Q: What surface of the target does this binder cover?

A: The target is a GIY-YIG domain-containing protein from Gammaproteobacteria. The binder, a nanobody, lies across a helix face, the neighbouring strands and several loops. All structures and binding outcomes here are computed estimates, and none has been measured.

Q: These are the starting sequences.

Target: MKEYLMPIKLAPGVRDNNYFVYVLENPFNNTIFYIGYTGNLKDRFRSHVRKTPSSIEGKARATLIMSIHRAGEEITMTAVKSYSYRGLAMKFESTMIYEAYDRNEPLLNAPSKHLQSNLEWHLNSIPS

Nanobody: EVQLVESGGGLVQAGGSLRLSCVASGITFSNGAMAWYRQPPGNERDWVATIFFSITIYADSVKGRFTVSRDNAKNTLYLQMNSLEPEDTATYYCWDFRSEIWGQGTLVTVSS

The two are predicted to dock like this:
């Protein structure tokens, strides 16, 4: 991963030194697959692209990210809101995650019963 | 070349409604994140709402009164504004997260 080529974007008005709520996007279908929060976007991006978490949903995310990279593209991280306080970022993140799952968005945030089918939906967007 | 064009602004009395449109060319909206911002006279540009795929998030000041939608077949993003107040007076801009471009804006004036 080249540092200056990290596709990390800030929505207008988002400040660098706040707690951030962000989304990860699949470049092949332009959909989000993960919603998170962090105090440091660069460190969090590196963690997403370099580590395979032990959880089922973390392994699913790592599988998707590696498949996108193998196909010659990168995930995009976009910070969509920032807050001075961590608790507010956590609340906003939780609201977004809940609403996304309620609407059957193909997220890989949780070990839901749709985890494998959401992963497959994303993988099907990647050129063979 | 990517271009966003807002329309639908105008003069409206408090309590009224307007629907703004943002038409894109040079890109396809489908599923990609887009947002509405507004710039009140003499002030900075403020976030209004964002749409991802099928979820929408709103600034507290407009929640319950404004609704974002899009029509991918027409490459158009909409902002339905109801129960308008004088403090909603602003130039409204759409913004595309992928291309990071702005439209030229459309002026909304809400009179007392």
């Amino acid at each position: 991963m080249k540092e200056y080529l990290m596709p990390i974007k800030l929505a207008p008005g988002v400040r660098d030194n706040n707690y951030f709520v962000y989304v990860l996007e699949n470049p092949f279908n332009n959909t989000i697959f993960y919603i998170g929060y962090t105090g440091n976007l660069k460190d969090r991006f590196r963690s997403h692209v370099r580590k395979t978490p032990s959880s089922i949903e973390g392994k699913a995310r790592a599988t998707l990210i590696m498949s996108i990279h193998r196909a010659g593209e990168e995930i995009t991280m976009t910070a969509v809101k920032s807050y001075s306080y961590r608790g507010l970022a956590m609340k906003f993140e939780s609201t977004m995650i809940y609403e996304a799952y309620d609407r059957n968005e193909p997220l890989l945030n949780a070990p839901s019963k749709h985890l494998q089918s959401n992963l497959e939906w994303h993988l099907n967007s990647i050129p063979s | 070349e990517v271009q966003l064009v807002e329309s639908g602004g105008g003069l409206v009395q408090a309590g009224g409604s307007l629907r703004l449109s943002c038409v894109a060319s040079g890109i396809t909206f489908s599923n990609g994140a887009m947002a509405w911002y507004r710039q009140p006279p003499g002030n900075e540009r403020d976030w209004v709402a964002t749409i991802f795929f099928s979820i929408t998030i709103y600034a507290d000041s407009v929640k319950g009164r404004f609704t974002v939608s899009r029509d991918n077949a027409k490459n158009t993003l909409y902002l339905q504004m109801n129960s308008l107040e004088p403090e909603d007076t602003a130039t409204y801009y759409c913004w595309d997260f992928r291309s990071e471009i702005w439209g030229q804006g459309t002026l909304v004036t809400v009179s007392s």

How do I read the swaps?

A: Numbering is sequential along each chain, not by an antibody scheme. Swaps are always in the nanobody, and each trial is compared with the baseline, the best design so far.

Q: Take S30P/E100Y. Ser30 grazes the target's Asn30, and Glu100 forms a salt bridge with its Lys9. Would this pair hurt how the binder sticks?

A: Yes, it's predicted to hurt. Pro30 still only grazes Asn30. Tyr100 lies against Lys9 and hydrogen-bonds to the target's Leu10 backbone, which may not repay the lost charge pairing. The starting design remains the baseline.

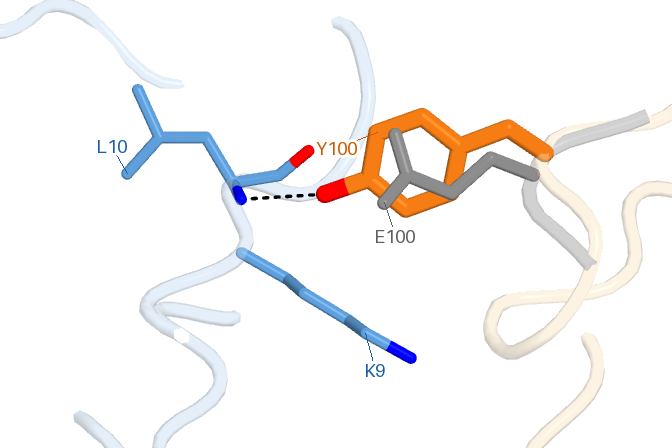
E100Y beside the target's Lys9 and Leu10, with the old side chain gray, the new one orange and target residues blue. The close-ups each come from a single predicted structure, whose polar contacts are dashed; the description keeps to bonds found in a majority of the models.

Q: Ser54 in CDR2 hydrogen-bonds to the target's Arg103 and Glu105, and Ile55 rests on its Ala100. Is S54E/I55V something I'd regret ordering?

A: Probably; predicted binding gets much worse, and no reliable pose emerges. A carboxylate near Glu105 could be repelled, and valine offers less surface for packing, but either swap might be responsible.

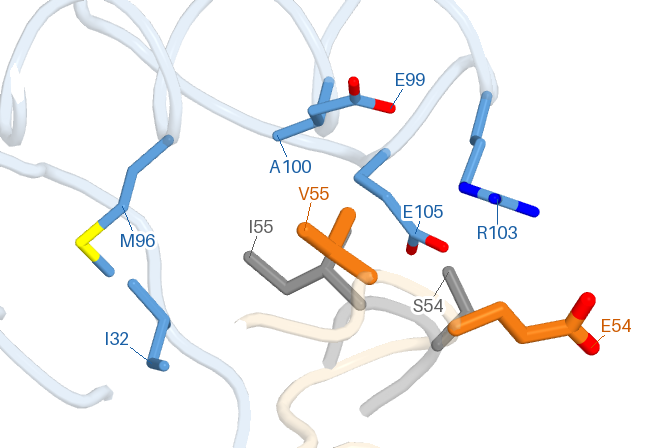
S54E/I55V with the target's Ala100, Arg103 and Glu105.

Q: Phe53 leans on the target's Thr31 and Glu105, next to that same Ser54. In what direction, if any, would F53N/S54R move binding?

A: Upward, by prediction, so the pair enters the baseline. Asn53 hydrogen-bonds to Glu105. Arg54 keeps the main-chain bonds to Arg103 and Glu105, while its side chain reaches the target's backbone at Arg103 and Asn104. Hydrogen-bond donors seem to suit this oxygen-rich edge, though the swaps share the credit.

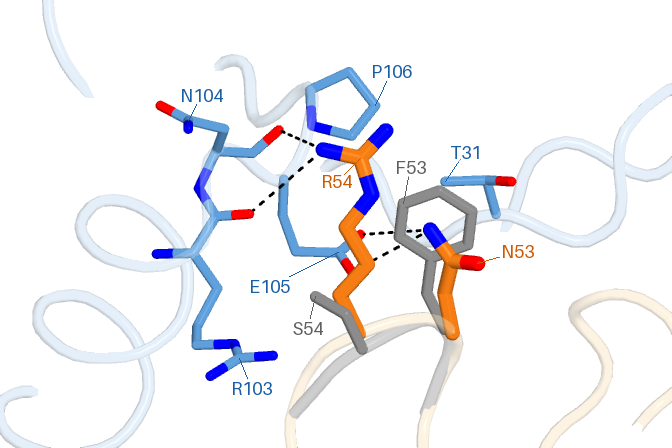
F53N/S54R with the target's Thr31, Arg103, Asn104 and Glu105.

Q: Asn53 now bonds to the target's Glu105, while Arg98 in CDR3 brushes its Lys9 and Asn30. Does N53H/R98Y reduce affinity?

A: Yes, predicted affinity falls sharply. His53 keeps a bond to Glu105 and adds contacts with the target's Asn30, Thr31 and Ile32, while Tyr98 hardly reaches Lys9. The binder's Asn31 loses its bonds to the target's Asn29 and Thr31, so the gains may come at a neighbour's expense.

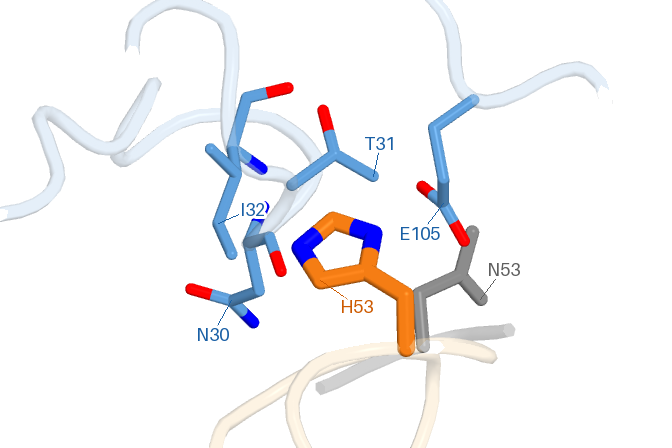
N53H with the target's Asn30, Thr31, Ile32 and Glu105.

Q: Phe52 sits against the target's Val23, Ile32, Val80 and Met96. Would F52Y hurt binding?

A: Yes, it's expected to hurt, so phenylalanine stays. Tyr52 keeps three of those partners but leaves Ile32. With the loop as it stands, this greasy patch may accommodate a hydroxyl poorly.

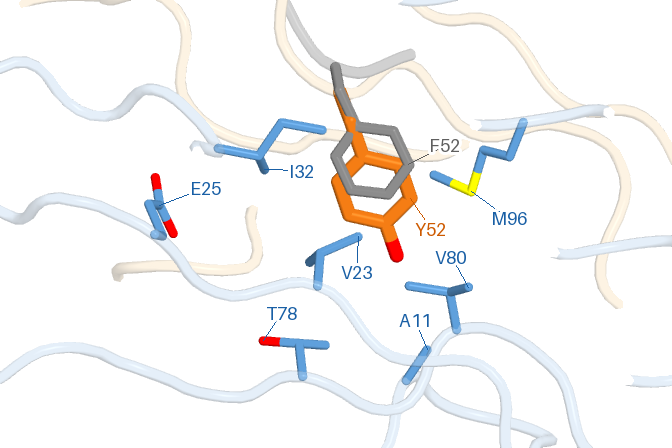
F52Y with the target's Val23, Ile32, Val80 and Met96.

Q: Ile57 covers the target's helix residues Phe92 and Met96, and Asn53 still bonds to its Glu105. Would I regret N53L/I57S?

A: Probably; modelled binding is far weaker. Leu53 meets the target's Ile32 instead, and Ser57 only skims its Lys81. The binder shifts, and its Tyr37 loses a bond to the target's Pro12 backbone. Giving up both a polar link and hydrophobic cover plausibly unsettles the pose.

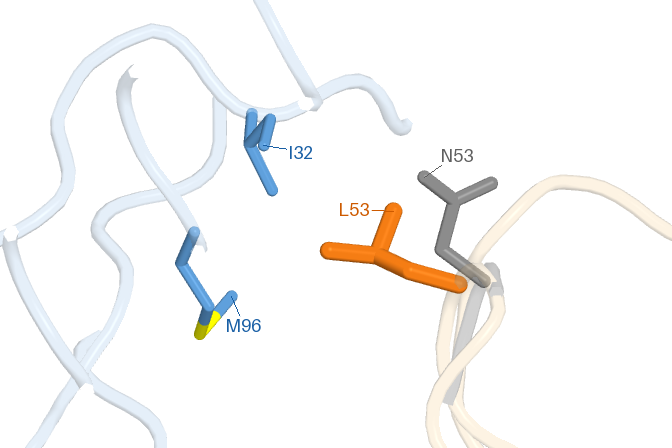
N53L with the target's Ile32 and Met96, the old binder overlaid on the new pose.

Q: Ser30 has no lasting contact, and Ile55 touches the target's Ala100 and Arg103. Which way would S30L/I55W move binding?

A: Upward in the prediction, and both swaps are kept. Trp55 spreads over the target's Ile32, Ile35, Met96, Ala100, Arg103 and Glu105, also hydrogen-bonding to the last. Leu30 merely brushes the target's Asn30. The broad indole ring, filling space between strand and helix, is the likelier contributor, though it isn't tested alone.

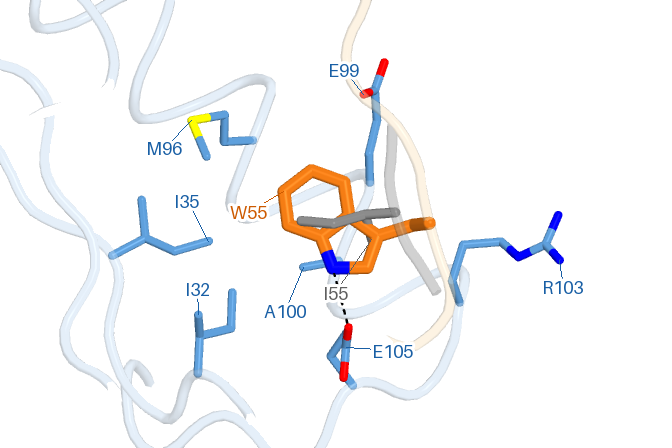
I55W with the target's Ile32, Ile35, Met96, Ala100, Arg103 and Glu105.

Q: On this baseline, Phe52 contacts the target's Val23, Ile32 and Met96. Does F52Y reduce affinity here?

A: No, predicted affinity increases, and Tyr52 joins the baseline. It holds Ile32 and Met96 and lets go of Val23. No new bond explains the gain. The same swap was unfavorable before Leu30 and Trp55 arrived, so perhaps the nearby tryptophan changes how the ring sits.

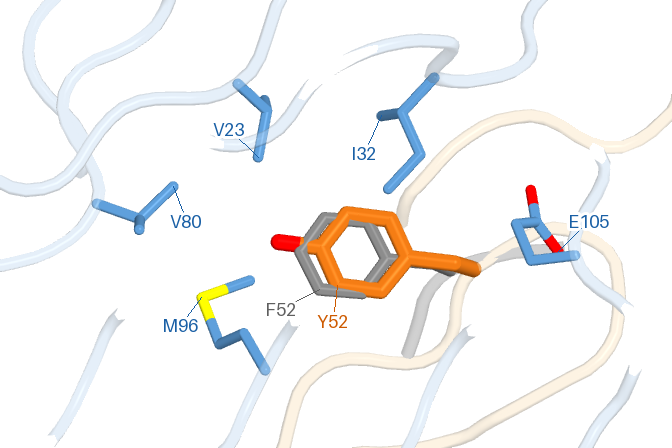
F52Y with the target's Val23, Ile32 and Met96.

Q: Arg54 bonds to the target's Asn104 and Glu105, and Ile57 lies on its Phe92 and Met96. Would R54M/I57Y hurt?

A: Yes, it's predicted to hurt badly. Met54 nestles against the target's Glu99, Ala100, Arg103 and Glu105 without hydrogen bonds, and Tyr57 meets its Val80, Lys81 and Phe92. The pose moves, breaking the salt bridge from the binder's Glu44 to the target's Arg15. Lost bonds, added bulk or both could be the cause.

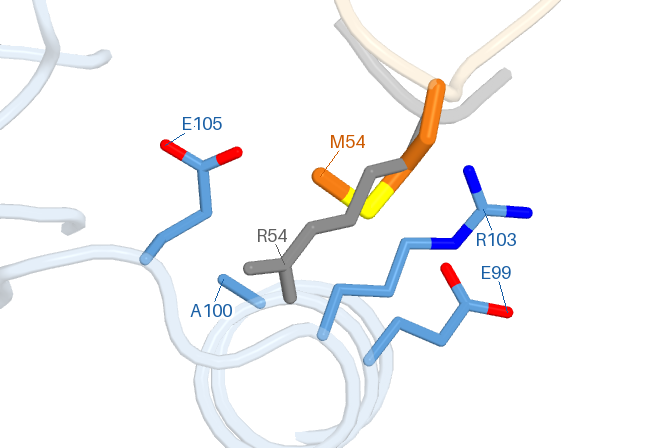
R54M with the target's Glu99, Ala100, Arg103 and Glu105, the old binder overlaid on the new pose.

Q: Trp55 spans the target's Ile32, Met96, Glu99, Ala100, Arg103 and Glu105, while Arg54 bonds to its Asn104 and Glu105. Is R54T/W55I an order I'd regret?

A: Probably; computed binding drops a long way. Thr54 bonds to Arg103 and Glu105 but misses Asn104, and Ile55 gives up Glu99 and Arg103. Shorter side chains seem unable to cover the same ground.

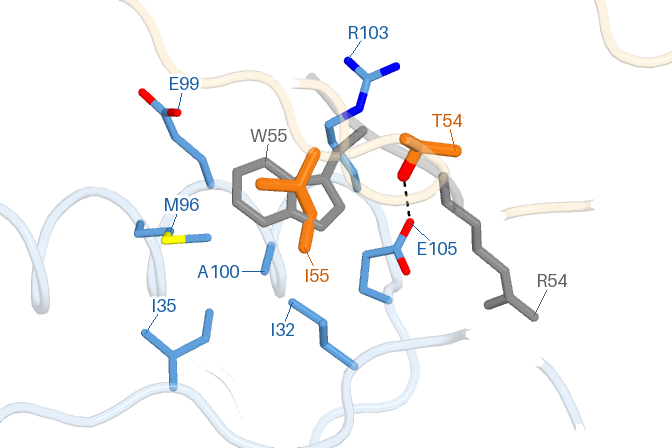
R54T/W55I with the target's Ile32, Met96, Glu99, Arg103 and Glu105.

Q: From those same Arg54 and Trp55 contacts, where would R54V/W55I take binding?

A: Steeply downward, as modelled. Val54 makes a main-chain bond to the target's Arg103 but has no polar side chain to offer, and Ile55 touches only its Ile32, Ala100 and Glu105. Both this pair and the last remove tryptophan along with arginine, so neither separates the two losses.

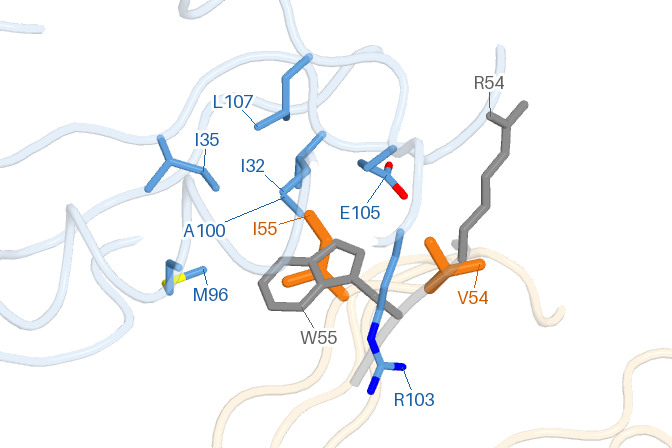
R54V/W55I with the target's Ile32, Ala100, Arg103 and Glu105.

Q: Asn31 in CDR1 now only lightly touches the target's Asn29, Asn30 and Thr31. Does N31S reduce affinity?

A: Yes, predicted affinity decreases greatly, even though Ser31 gains a hydrogen bond to the Asn29 backbone. The contacts don't account for this result.

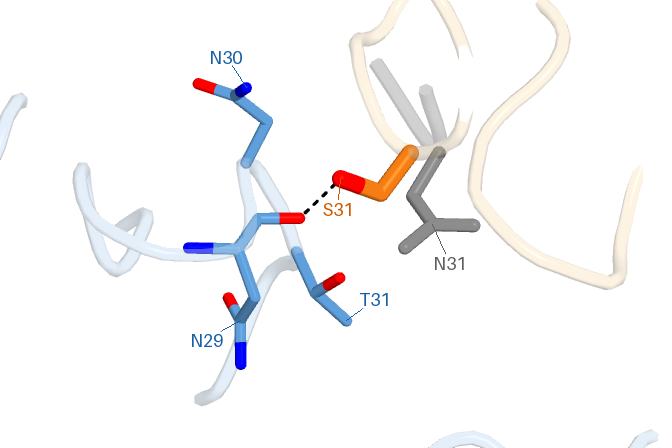
N31S with the target's Asn29, Asn30 and Thr31.

Q: Arg54 bonds to the target's Asn104 through its side chain and Glu105 through its main chain. Would R54Y alone hurt?

A: Yes, the expected loss is large. Tyr54 retains the main-chain bond and lies against Glu105 and the target's Pro106, but the Asn104 bond disappears. This isolates position 54 and suggests that arginine's reach, hydrogen bonding or charge matters more than ring packing.

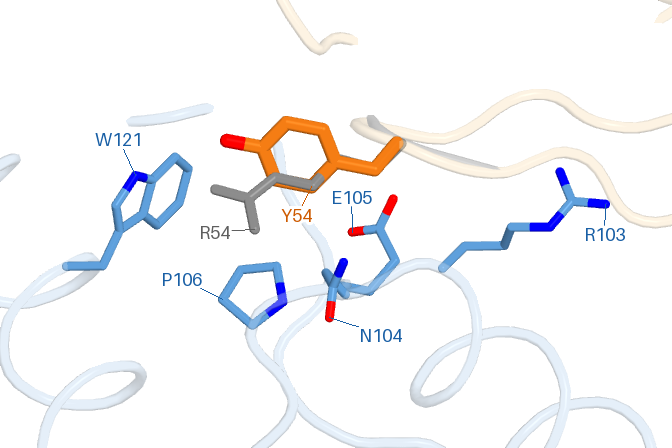
R54Y with the target's Asn104, Glu105 and Pro106.

Q: Leu30 grazes the target's Asn29 and Asn30. Phe97 in CDR3 rests on its Ala11 and Thr78, with a main-chain bond to Lys9. Would I regret L30I/F97Y?

A: Probably; binding is predicted to be much poorer. Ile30 finds no stable partner, and Tyr97 lies on the target's Lys9 and Pro12 without that bond. The binder repositions, losing the links from its Tyr37 to Pro12 and its Glu44 to Arg15. The hydroxyl may not fit where phenylalanine sits, though Ile30 could contribute.

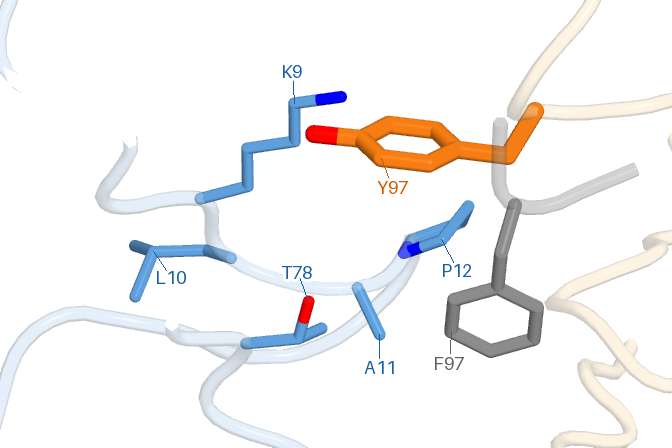
F97Y with the target's Lys9, Ala11, Pro12 and Thr78.

Q: Tyr52 covers the target's Ile32 and Met96, and Asn53 touches its Thr31. In what direction would Y52L/N53D move binding?

A: Far downward, by prediction. Leu52 meets the target's Val23 and Ile32 but not Met96, and Asp53 puts a negative charge near its Glu105. Repulsion may explain why the binder's Arg54 also loses its bonds to Asn104 and Glu105, though the missing ring could matter too.

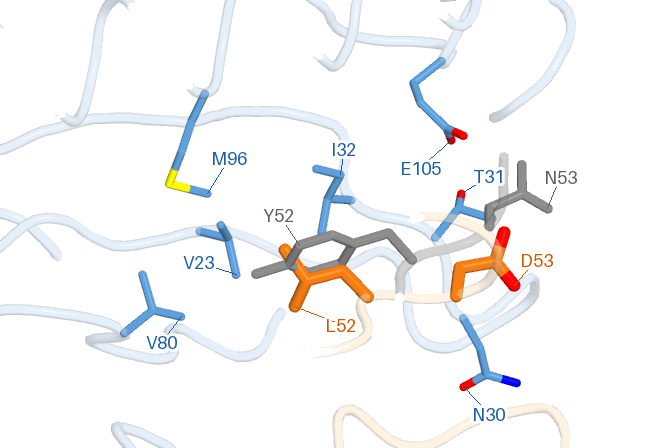
Y52L/N53D with the target's Val23, Ile32, Met96 and Glu105.

Q: With Tyr52 on the target's Ile32 and Met96, does Y52N by itself reduce affinity?

A: Yes, predicted affinity drops heavily, and the binder has no dependable pose. A small polar amide is presumably a poor substitute for a ring on this hydrophobic patch.

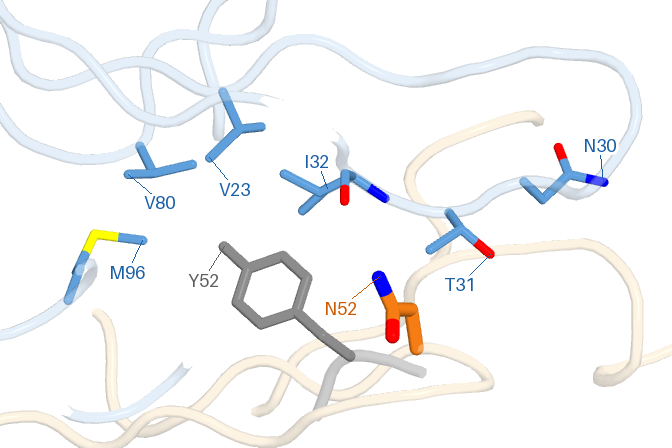
Y52N with the target's Val23, Ile32, Val80 and Met96.

Q: Phe29 makes no consistent contact, and Thr56 just skims the target's Glu99. Would F29S/T56S hurt?

A: No, it should help, according to the prediction, and both swaps are kept. Ser29 stays clear of the target, Ser56 still skims Glu99, and the binder's Arg54 gains contact with the target's Pro106. The loops may settle differently, but direct contacts explain little.

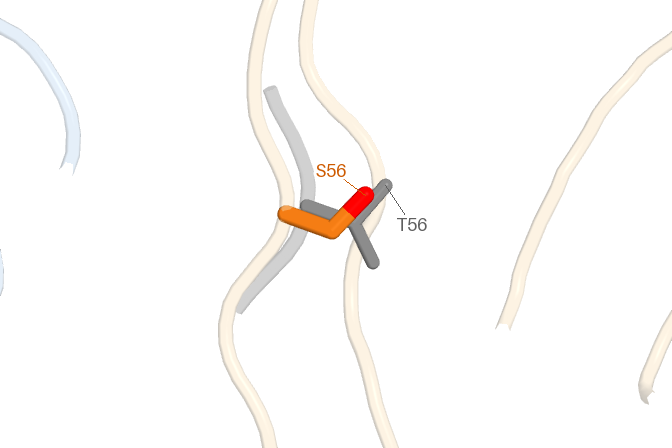
T56S, with no target residue close enough to be drawn.

Q: Which design comes out best overall?

A: That one, carrying F29S/S30L/F52Y/F53N/S54R/I55W/T56S. Its interface is confidently modelled, and its predicted binding is far better than the starting design's.

Final nanobody: EVQLVESGGGLVQAGGSLRLSCVASGITSLNGAMAWYRQPPGNERDWVATIYNRWSIYADSVKGRFTVSRDNAKNTLYLQMNSLEPEDTATYYCWDFRSEIWGQGTLVTVSS

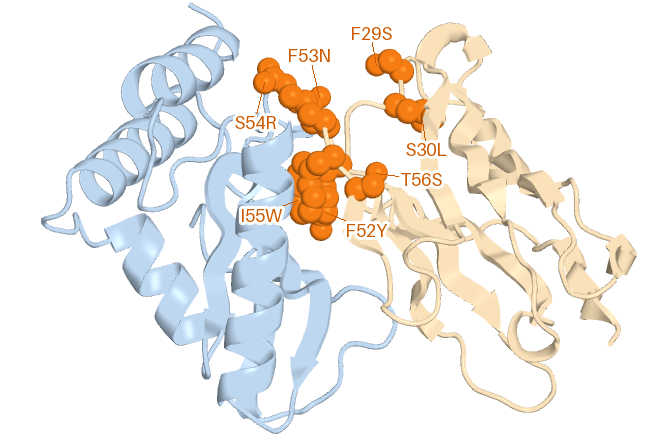
The whole final complex, target pale blue and binder pale orange, with side chains that differ from the start as orange spheres.

Q: So what does this target want from a binder?

A: The predictions favor a CDR2 that covers the hydrophobic patch and hydrogen-bonds along its edge. That means tryptophan at 55 between the target's Ile32 and helix, isoleucine at 57 on its Phe92 and Met96, and an aromatic ring at 52, with tyrosine preferred only once Leu30 and Trp55 are present. At the edge, they favor a neutral asparagine at 53 beside the target's Glu105 and arginine at 54 reaching its Asn104 backbone.

They also favor keeping the binder's Asn31, its Phe97 on the target's Ala11 and Thr78, and its Glu100 by Lys9. The binder's Tyr37, Trp95 and Trp102 surround the target's Pro12, while its Glu44 and Lys63 pair with the target's Arg15 and Glu99, though no swap tests these.

The predictions argue against acidic side chains near the target's Glu105, smaller residues at 52 or 55, and replacing Arg54. Much of that evidence comes from paired swaps, and an extra contact alone is no assurance of better predicted binding.